Biochemist: The target is ribosomal protein eL27 from Pyrobotrys stellatus: MVKFLKSGKVVVVLSGRFAGKKAVIVRNFDDGTSSRPYGHALVVGLQKEPRKVTKRQSQKKQAKKSTLKTFIKTVNYNHLMPTRYTLDVDFKGVAAEAQENPTKKVEARKECKKLLEEKFKTGKNRWFFTKLRF

The starting nanobody is: EVQLVESGGGVVQPGGSLRLSCAASGFTISDAATYWYRQAAGIERELIASIGAYGDTEYVDSVKGRFTISRDNSENTMYLQMNSLRAEDTGLYYCAKLDYERLQRALDSGGDAAVWGQGTLVTVSS

The two are predicted to dock like this:
């Protein structure tokens, strides 16, 4: 079970305000803390999915609908359900910044948003950007 | 076969209380995270409470302090105790379980990632 929770693995958050949201593991801490028998992970997820975009829509409308909202959170493995999917986006620098201070956490969220918006615009990994019925 | 059956809904005055039940079959309720959702007319279902396999509970802000999720493992049943009910609590209440196999299929080809009950109607009216 723990071996399936590696950097790049796509998971679904099971509890809290982001329950039902898809996320990707950025950094995993399999050894946990002394107070937890299970590990935990830093994840980046979609708080709000982008909307459907068509070529018939204006470029302004296409750009507006392509926006998404991200979250960064440390989550106990018990509150994650793994999927068989991996997302190939490099969030490594983001993990370090998110742990340092509130200002850097804001910048980290902005960078994660940018990275995921670029991935969405490629048209790849549509399943990740589609709201999960849950 | 995994099934969830809600009961306990009804009509209640504002400020009143109601206890919903979610009877589970086909799995052990203490081995999984399970959830209460509600759906008001014309609105998408919203998550309101959860209980994890380890008994940890979570609530959305609008119900914190008023609703309590619990379970009885001997009856394989999850409960939602609803106190201080308000008109905005009116809706169809569902219990749900995220299913690993359904999640994989939902990601592969669409569809629902959860097993749902049929819902039980709660009406809070003055």
């Amino acid at each position: 079970m723990v071996k399936f929770l590696k950097s790049g693995k796509v998971v679904v958050v099971l509890s809290g305000r982001f329950a039902g949201k898809k996320a990707v593991i950025v950094r995993n801490f399999d050894d946990g803390t002394s107070s937890r028998p299970y590990g935990h992970a830093l994840v980046v997820g979609l708080q709000k999915e982008p909307r459907k975009v068509t070529k018939r829509q204006s470029q302004k409308k296409q750009a507006k609908k392509s926006t998404l909202k991200t979250f960064i959170k440390t989550v106990n493995y018990n509150h994650l359900m793994p999927t068989r999917y991996t997302l190939d986006v490099d969030f490594k620098g983001v993990a370090a910044e998110a742990q340092e201070n509130p200002t850097k956490k804001v910048e980290a969220r902005k960078e994660c948003k940018k990275l995921l918006e670029e991935k969405f615009k490629t048209g790849k990994n549509r399943w990740f950007f589609t709201k999960l019925r849950f | 076969e995994v099934q969830l059956v809600e009961s306990g809904g009804g009509v209640v005055q504002p400020g009143g209380s109601l206890r919903l039940s979610c009877a589970a079959s086909g799995f052990t309720i203490s081995d999984a995270a399970t959830y209460w959702y509600r759906q008001a007319a014309g609105i998408e279902r919203e998550l309101i409470a959860s209980i994890g396999a380890y008994g940890d509970t979570e609530y959305v802000d609008s119900v914190k302090g008023r609703f309590t999720i619990s379970r009885d493992n001997s009856e394989n049943t999850m409960y939602l105790q609803m106190n201080s009910l308000r008109a905005e609590d009116t809706g169809l209440y569902y219990c749900a379980k995220l299913d690993y196999e359904r999640l994989q299929r939902a990601l592969d080809s669409g569809g629902d990632a959860a097993v749902w009950g049929q819902g039980t109607l709660v009406t809070v009216s003055s």

Where do they meet?

Structural biologist: Mostly at target loops: Leu14 to Ala19, the stretch around Asn78 to Arg84, and the tail ending in Phe134. The binder uses all three CDR loops and some framework. Numbering is sequential along each chain, with no antibody scheme. All structures and outcomes here are computed from predicted interfaces, not measured.

Biochemist: The first step changes binder alanine 33 to proline in CDR1 and alanine 53 to leucine in CDR2. What happens?

Structural biologist: It ranks about level, so the start remains the baseline, the design each step builds on. Neither alanine has a steady target contact. Pro33 only grazes target Leu14, and Leu53 finds no lasting partner.

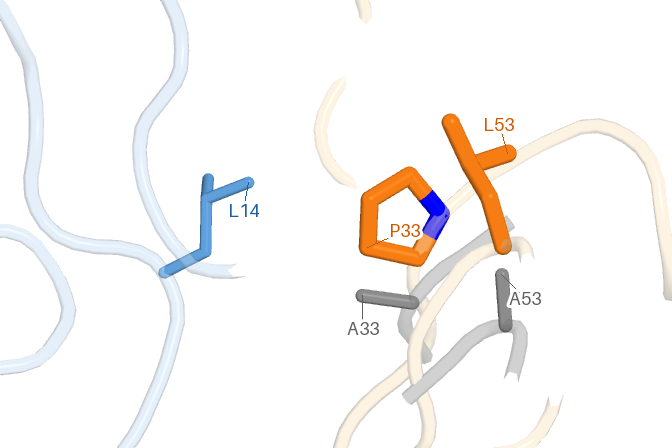
Alanine 33 to proline and alanine 53 to leucine with target Leu14; old side chains are gray, new ones orange and target residues blue. The close-ups each come from a single predicted structure, whose polar contacts are dashed; the text follows the consensus of the predictions, so the two can differ.

Biochemist: What about leucine 107 to isoleucine, in CDR3?

Structural biologist: It is predicted to bind worse and is dropped. Leu107 rests against target Thr83 and Tyr85. Isoleucine branches nearer the backbone and may fit less well here, but the variant's placement is too uncertain to tell.

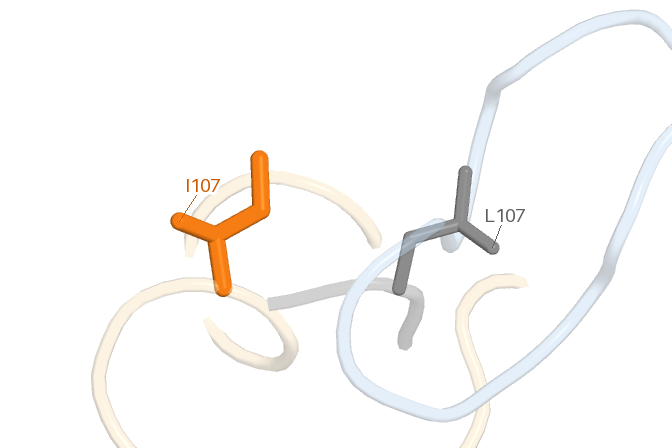
Leucine 107 to isoleucine, with the old binder overlaid on the new pose and no target residue near enough to draw.

Biochemist: And alanine 53 to leucine with glutamate 58 to aspartate, both in CDR2?

Structural biologist: The pair ranks higher and becomes the baseline. Leu53 now lies against target Asn78. Glu58 leans on target Gly16, whereas the shorter Asp58 keeps the charge and only brushes Gly16 and Arg17. Binder Leu98 also gains target Leu14. The added packing may help, but neither substitution is tested alone.

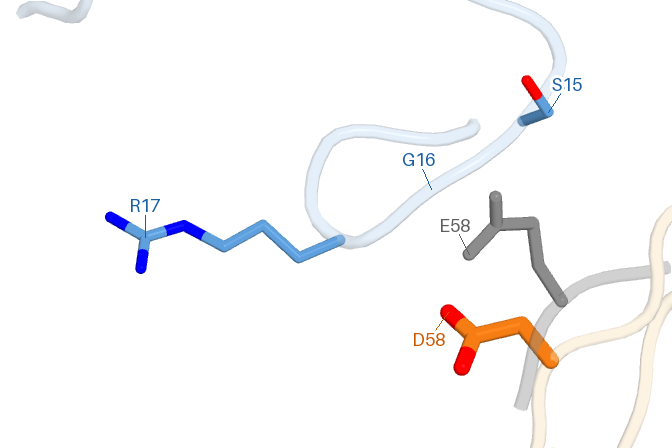
Glutamate 58 to aspartate beside target Ser15, Gly16 and Arg17.

Biochemist: How about tyrosine 35 to phenylalanine in CDR1, with leucine 103 to tyrosine and leucine 107 to alanine in CDR3?

Structural biologist: That is far inferior by the score, so the baseline stands. No reliable complex emerges, leaving only the old contacts as clues. Phenylalanine lacks the hydroxyl that Tyr35 offers the backbone of target Leu14. Tyrosine may crowd the space Leu103 fills among target Val12, Met81, Thr83 and Leu132, and alanine removes most of Leu107's packing surface. Any of these could be responsible.

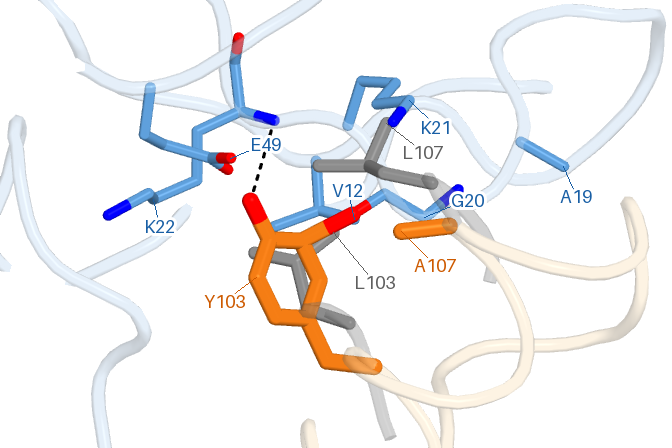
Leucine 103 to tyrosine and leucine 107 to alanine, with the old binder overlaid on the new pose, near target Val12, Ala19 to Lys22, and Glu49.

Biochemist: What if CDR3 takes leucine 98 to tryptophan and leucine 103 to phenylalanine?

Structural biologist: Predicted binding is essentially unchanged, and both leucines stay. Trp98 keeps target Leu14 and Phe134 but gives up Val12 and Met81, which Phe103 still covers. The binder shifts: its Tyr35 moves its hydrogen bond from the backbone of target Leu14 to that of Asn78, and its Tyr37 moves from target Phe134 to Leu14. This hydrophobic patch seems to accommodate the rings by rearrangement, without gain.

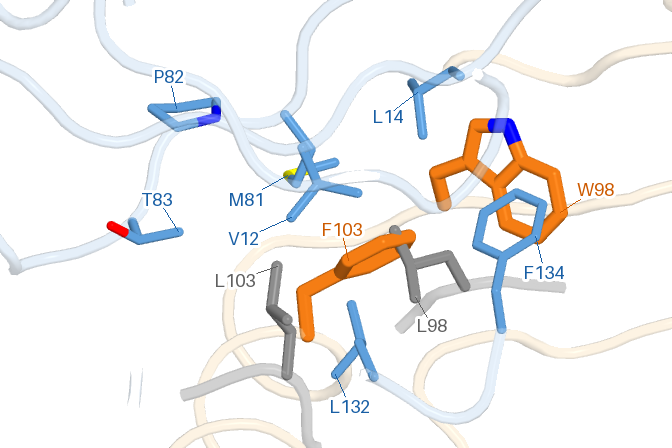
Leucine 98 to tryptophan and leucine 103 to phenylalanine among target Val12, Leu14, Met81, Leu132 and Phe134.

Biochemist: And alanine 113 to leucine, also in CDR3?

Structural biologist: This is expected to reduce affinity sharply, so alanine stays. Ala113 touches target Leu132 and forms a backbone-to-backbone hydrogen bond with target Arg133. So close an approach may leave no room for leucine, though the variant cannot be placed with confidence.

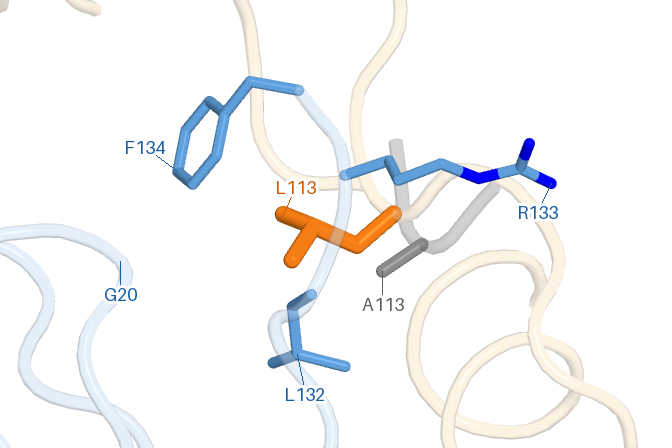
Alanine 113 to leucine with target Gly20, Leu132, Arg133 and Phe134.

Biochemist: What does glutamine 104 to tyrosine do in that loop?

Structural biologist: It ranks far lower and is set aside. Gln104 lies along target Thr83 and Arg84, hydrogen bonding to the latter's backbone. A rigid ring probably cannot mimic that flexible amide, but the new pose is too doubtful to confirm this.

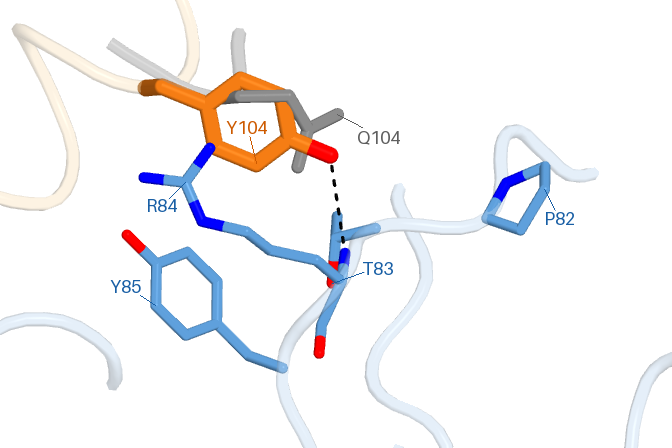
Glutamine 104 to tyrosine beside target Pro82 to Tyr85.

Biochemist: And aspartate 112 to serine, further along CDR3?

Structural biologist: It is predicted to boost binding slightly, and is carried forward. Asp112 forms a salt bridge with target Arg133, while Ser112 instead hydrogen bonds to the backbone of target Phe134. Binder Trp116 also replaces binder Tyr37 in bonding to that backbone. Such a trade of polar contacts is consistent with a small effect.

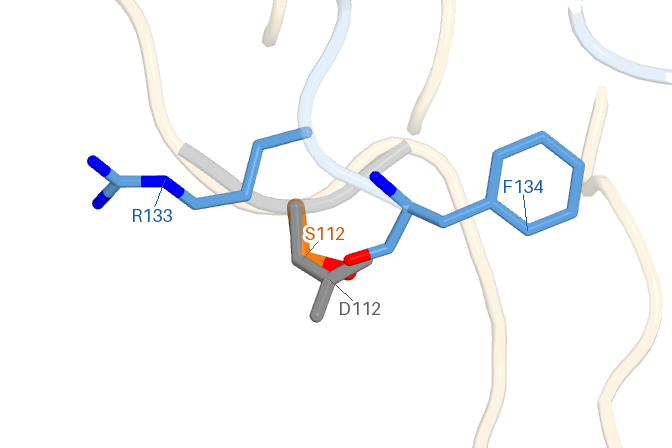
Aspartate 112 to serine beside target Arg133 and Phe134.

Biochemist: The next step spans the CDRs: alanine 33 to proline, tyrosine 54 to threonine and alanine 114 to leucine. How does it fare?

Structural biologist: It is far superior by the score, and all three enter the baseline. Pro33 only skims target Leu14 and His79, and Thr54 gives up the tyrosine's hydrogen bond and packing with target Asn78. Leu114 meets target Phe134 as alanine does, but offers more hydrophobic surface.

Elsewhere, binder Tyr35, Leu47 and Ser50 gain contacts with target Ala19, Arg17 and Gly16, respectively, while some packing is lost, including binder Leu98 against target Val12. Better cover of Phe134 or a resettled CDR2 could explain the gain, but no single substitution can take the credit.

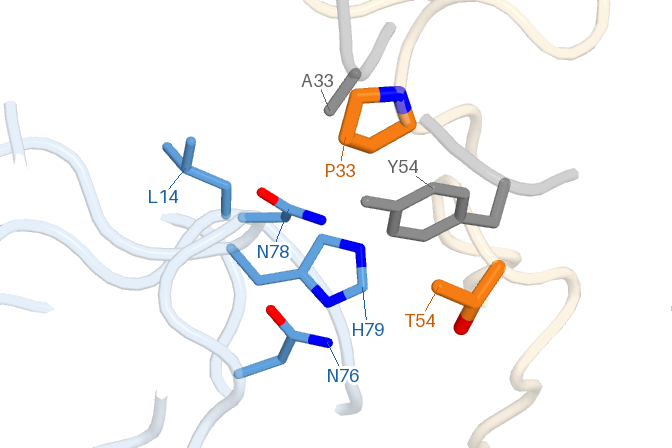
Tyrosine 54 to threonine and alanine 33 to proline with target Leu14, Asn76, Asn78 and His79.

Biochemist: What about isoleucine 51 to histidine in CDR2, with leucine 107 to isoleucine?

Structural biologist: The ranking hardly moves, and neither is kept. Ile51 just reaches target Ser15, and His51 has no steady partner. Leu107 now sits against target Thr83, Trp127 and Leu132; Ile107 exchanges Leu132 for Val12 and Met81, and its backbone hydrogen bonds to Trp127. Isoleucine's earlier penalty therefore seems to depend on the surrounding sequence.

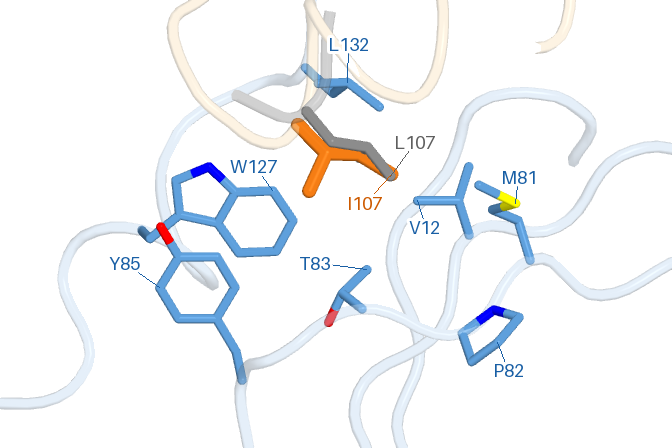
Leucine 107 to isoleucine among target Val12, Met81, Thr83, Trp127 and Leu132.

Biochemist: And leucine 53 to asparagine, aspartate 58 to tryptophan and leucine 114 to serine?

Structural biologist: Together they are predicted to diminish binding greatly, so the baseline holds. Asn53 loses the leucine's contacts with target Asn78 and His79. Trp58 still touches target Gly16 and Arg17, but lacks the salt bridge to target Lys73 and the bond to Arg17's backbone that Asp58 now makes. Ser114 swaps packing against target Phe134 for hydrogen bonds to its backbone, which apparently cannot offset the combined losses.

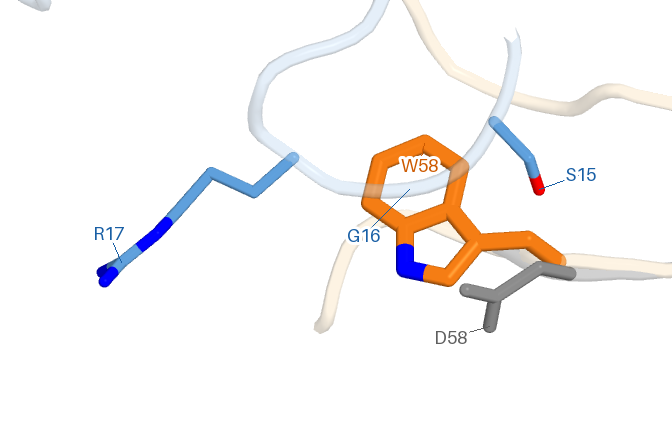
Aspartate 58 to tryptophan near target Ser15, Gly16 and Arg17, with the old binder overlaid on the new pose.

Biochemist: How about leucine 98 to tryptophan with glycine 111 to glutamine, in CDR3?

Structural biologist: This variant ranks much lower and is discarded. In the baseline, Leu98 contacts target Leu14 and Phe134, and Gly111 grazes target Arg133. The variant has no dependable pose. Tryptophan is tolerated alongside binder Phe103 in an earlier step, so it may need that setting, or the loop may need glycine's flexibility.

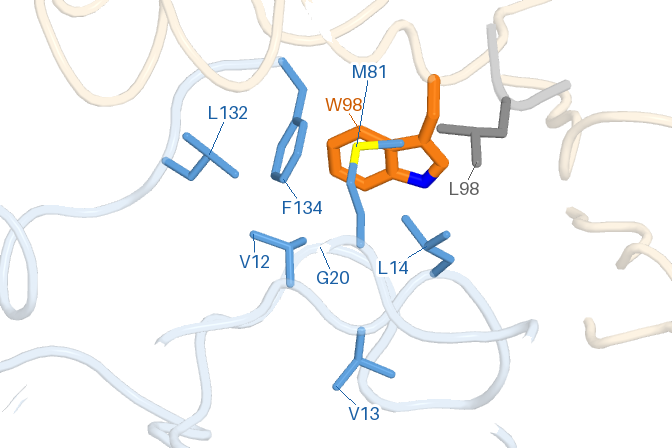
Leucine 98 to tryptophan with target Val12, Leu14, Met81, Leu132 and Phe134.

Biochemist: What follows from alanine 32 to valine in CDR1, leucine 53 to arginine and leucine 114 to alanine?

Structural biologist: They are expected to reduce affinity substantially, and none is retained. Val32 brushes target Met81, where alanine has no steady contact. Arg53 bonds to the backbones of target Leu14 and Asn78 but leaves His79, and Ala114 still touches target Phe134. The binder shifts, losing its Tyr35 bond to target Leu14 and its Glu44 salt bridge with target Lys131. That displacement may be the cost, though its cause is unclear.

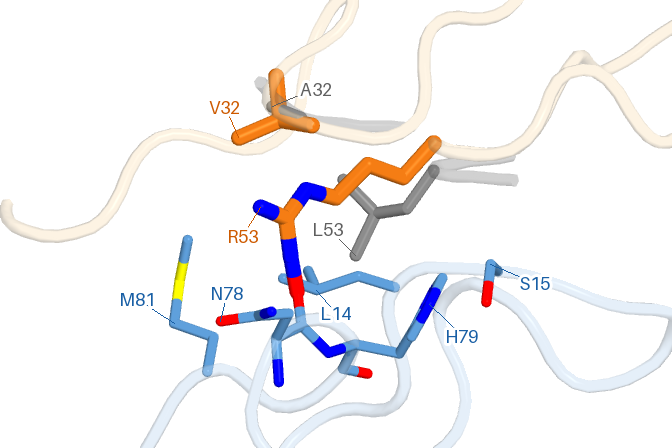
Leucine 53 to arginine and alanine 32 to valine near target Leu14, Ser15, Asn78, His79 and Met81, with the old binder overlaid on the new pose.

Biochemist: And leucine 53 to isoleucine alone?

Structural biologist: It is predicted to bind far worse, so leucine stays. Leu53 nestles against target Asn78 and His79, its backbone hydrogen bonding to His79, whereas Ile53 holds no steady contact. Binder Glu44 also loses target Lys131, and binder Asp58 its packing with target Arg17. The two side chains are equal in size, so shape probably makes the difference.

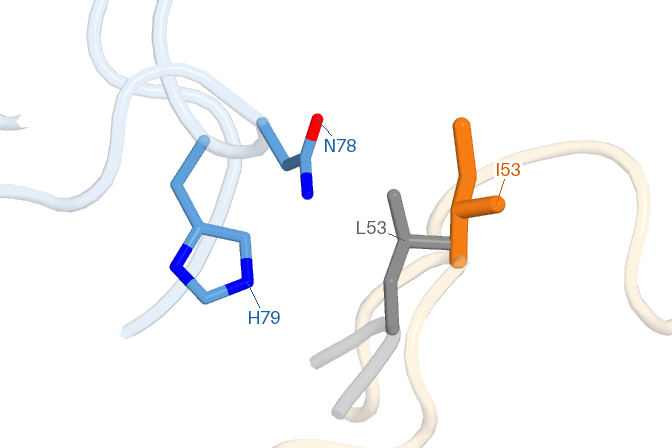
Leucine 53 to isoleucine beside target Asn78 and His79.

Biochemist: Which design ranks highest overall?

Structural biologist: The one carrying Pro33, Leu53, Thr54, Asp58, Ser112 and Leu114, which ranks far above the start and has a confidently predicted interface: EVQLVESGGGVVQPGGSLRLSCAASGFTISDAPTYWYRQAAGIERELIASIGLTGDTDYVDSVKGRFTISRDNSENTMYLQMNSLRAEDTGLYYCAKLDYERLQRALDSGGSALVWGQGTLVTVSS

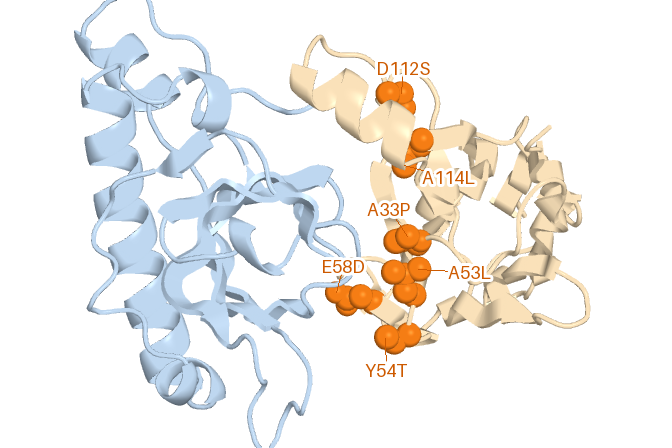
The whole final complex, with the target pale blue, the binder pale orange and side chains that differ from the start as orange spheres.

Biochemist: So what does this target want from a binder?

Structural biologist: The predictions favor hydrophobic CDR3 side chains, here leucines at 98, 103, 107 and 114, over target Leu14, Met81, Trp127, Leu132 and Phe134. In CDR2 they favor leucine at 53 against target Asn78 and His79, and aspartate at 58 near target Arg17 and Lys73. Support for binder Pro33, Thr54, Asp58 and Leu114 comes only from combined substitutions.

Polar contacts surround that packing: binder Tyr35, Ser50 and Ser112 bond to the target's backbone, while binder Glu44 and Asp108 pair with target Lys131 and Arg84. On the binder, the predictions favor keeping 113 small and avoiding tyrosine at 104 and isoleucine at 53. Larger aromatics at 98 and 103 bring no gain in the combinations tried.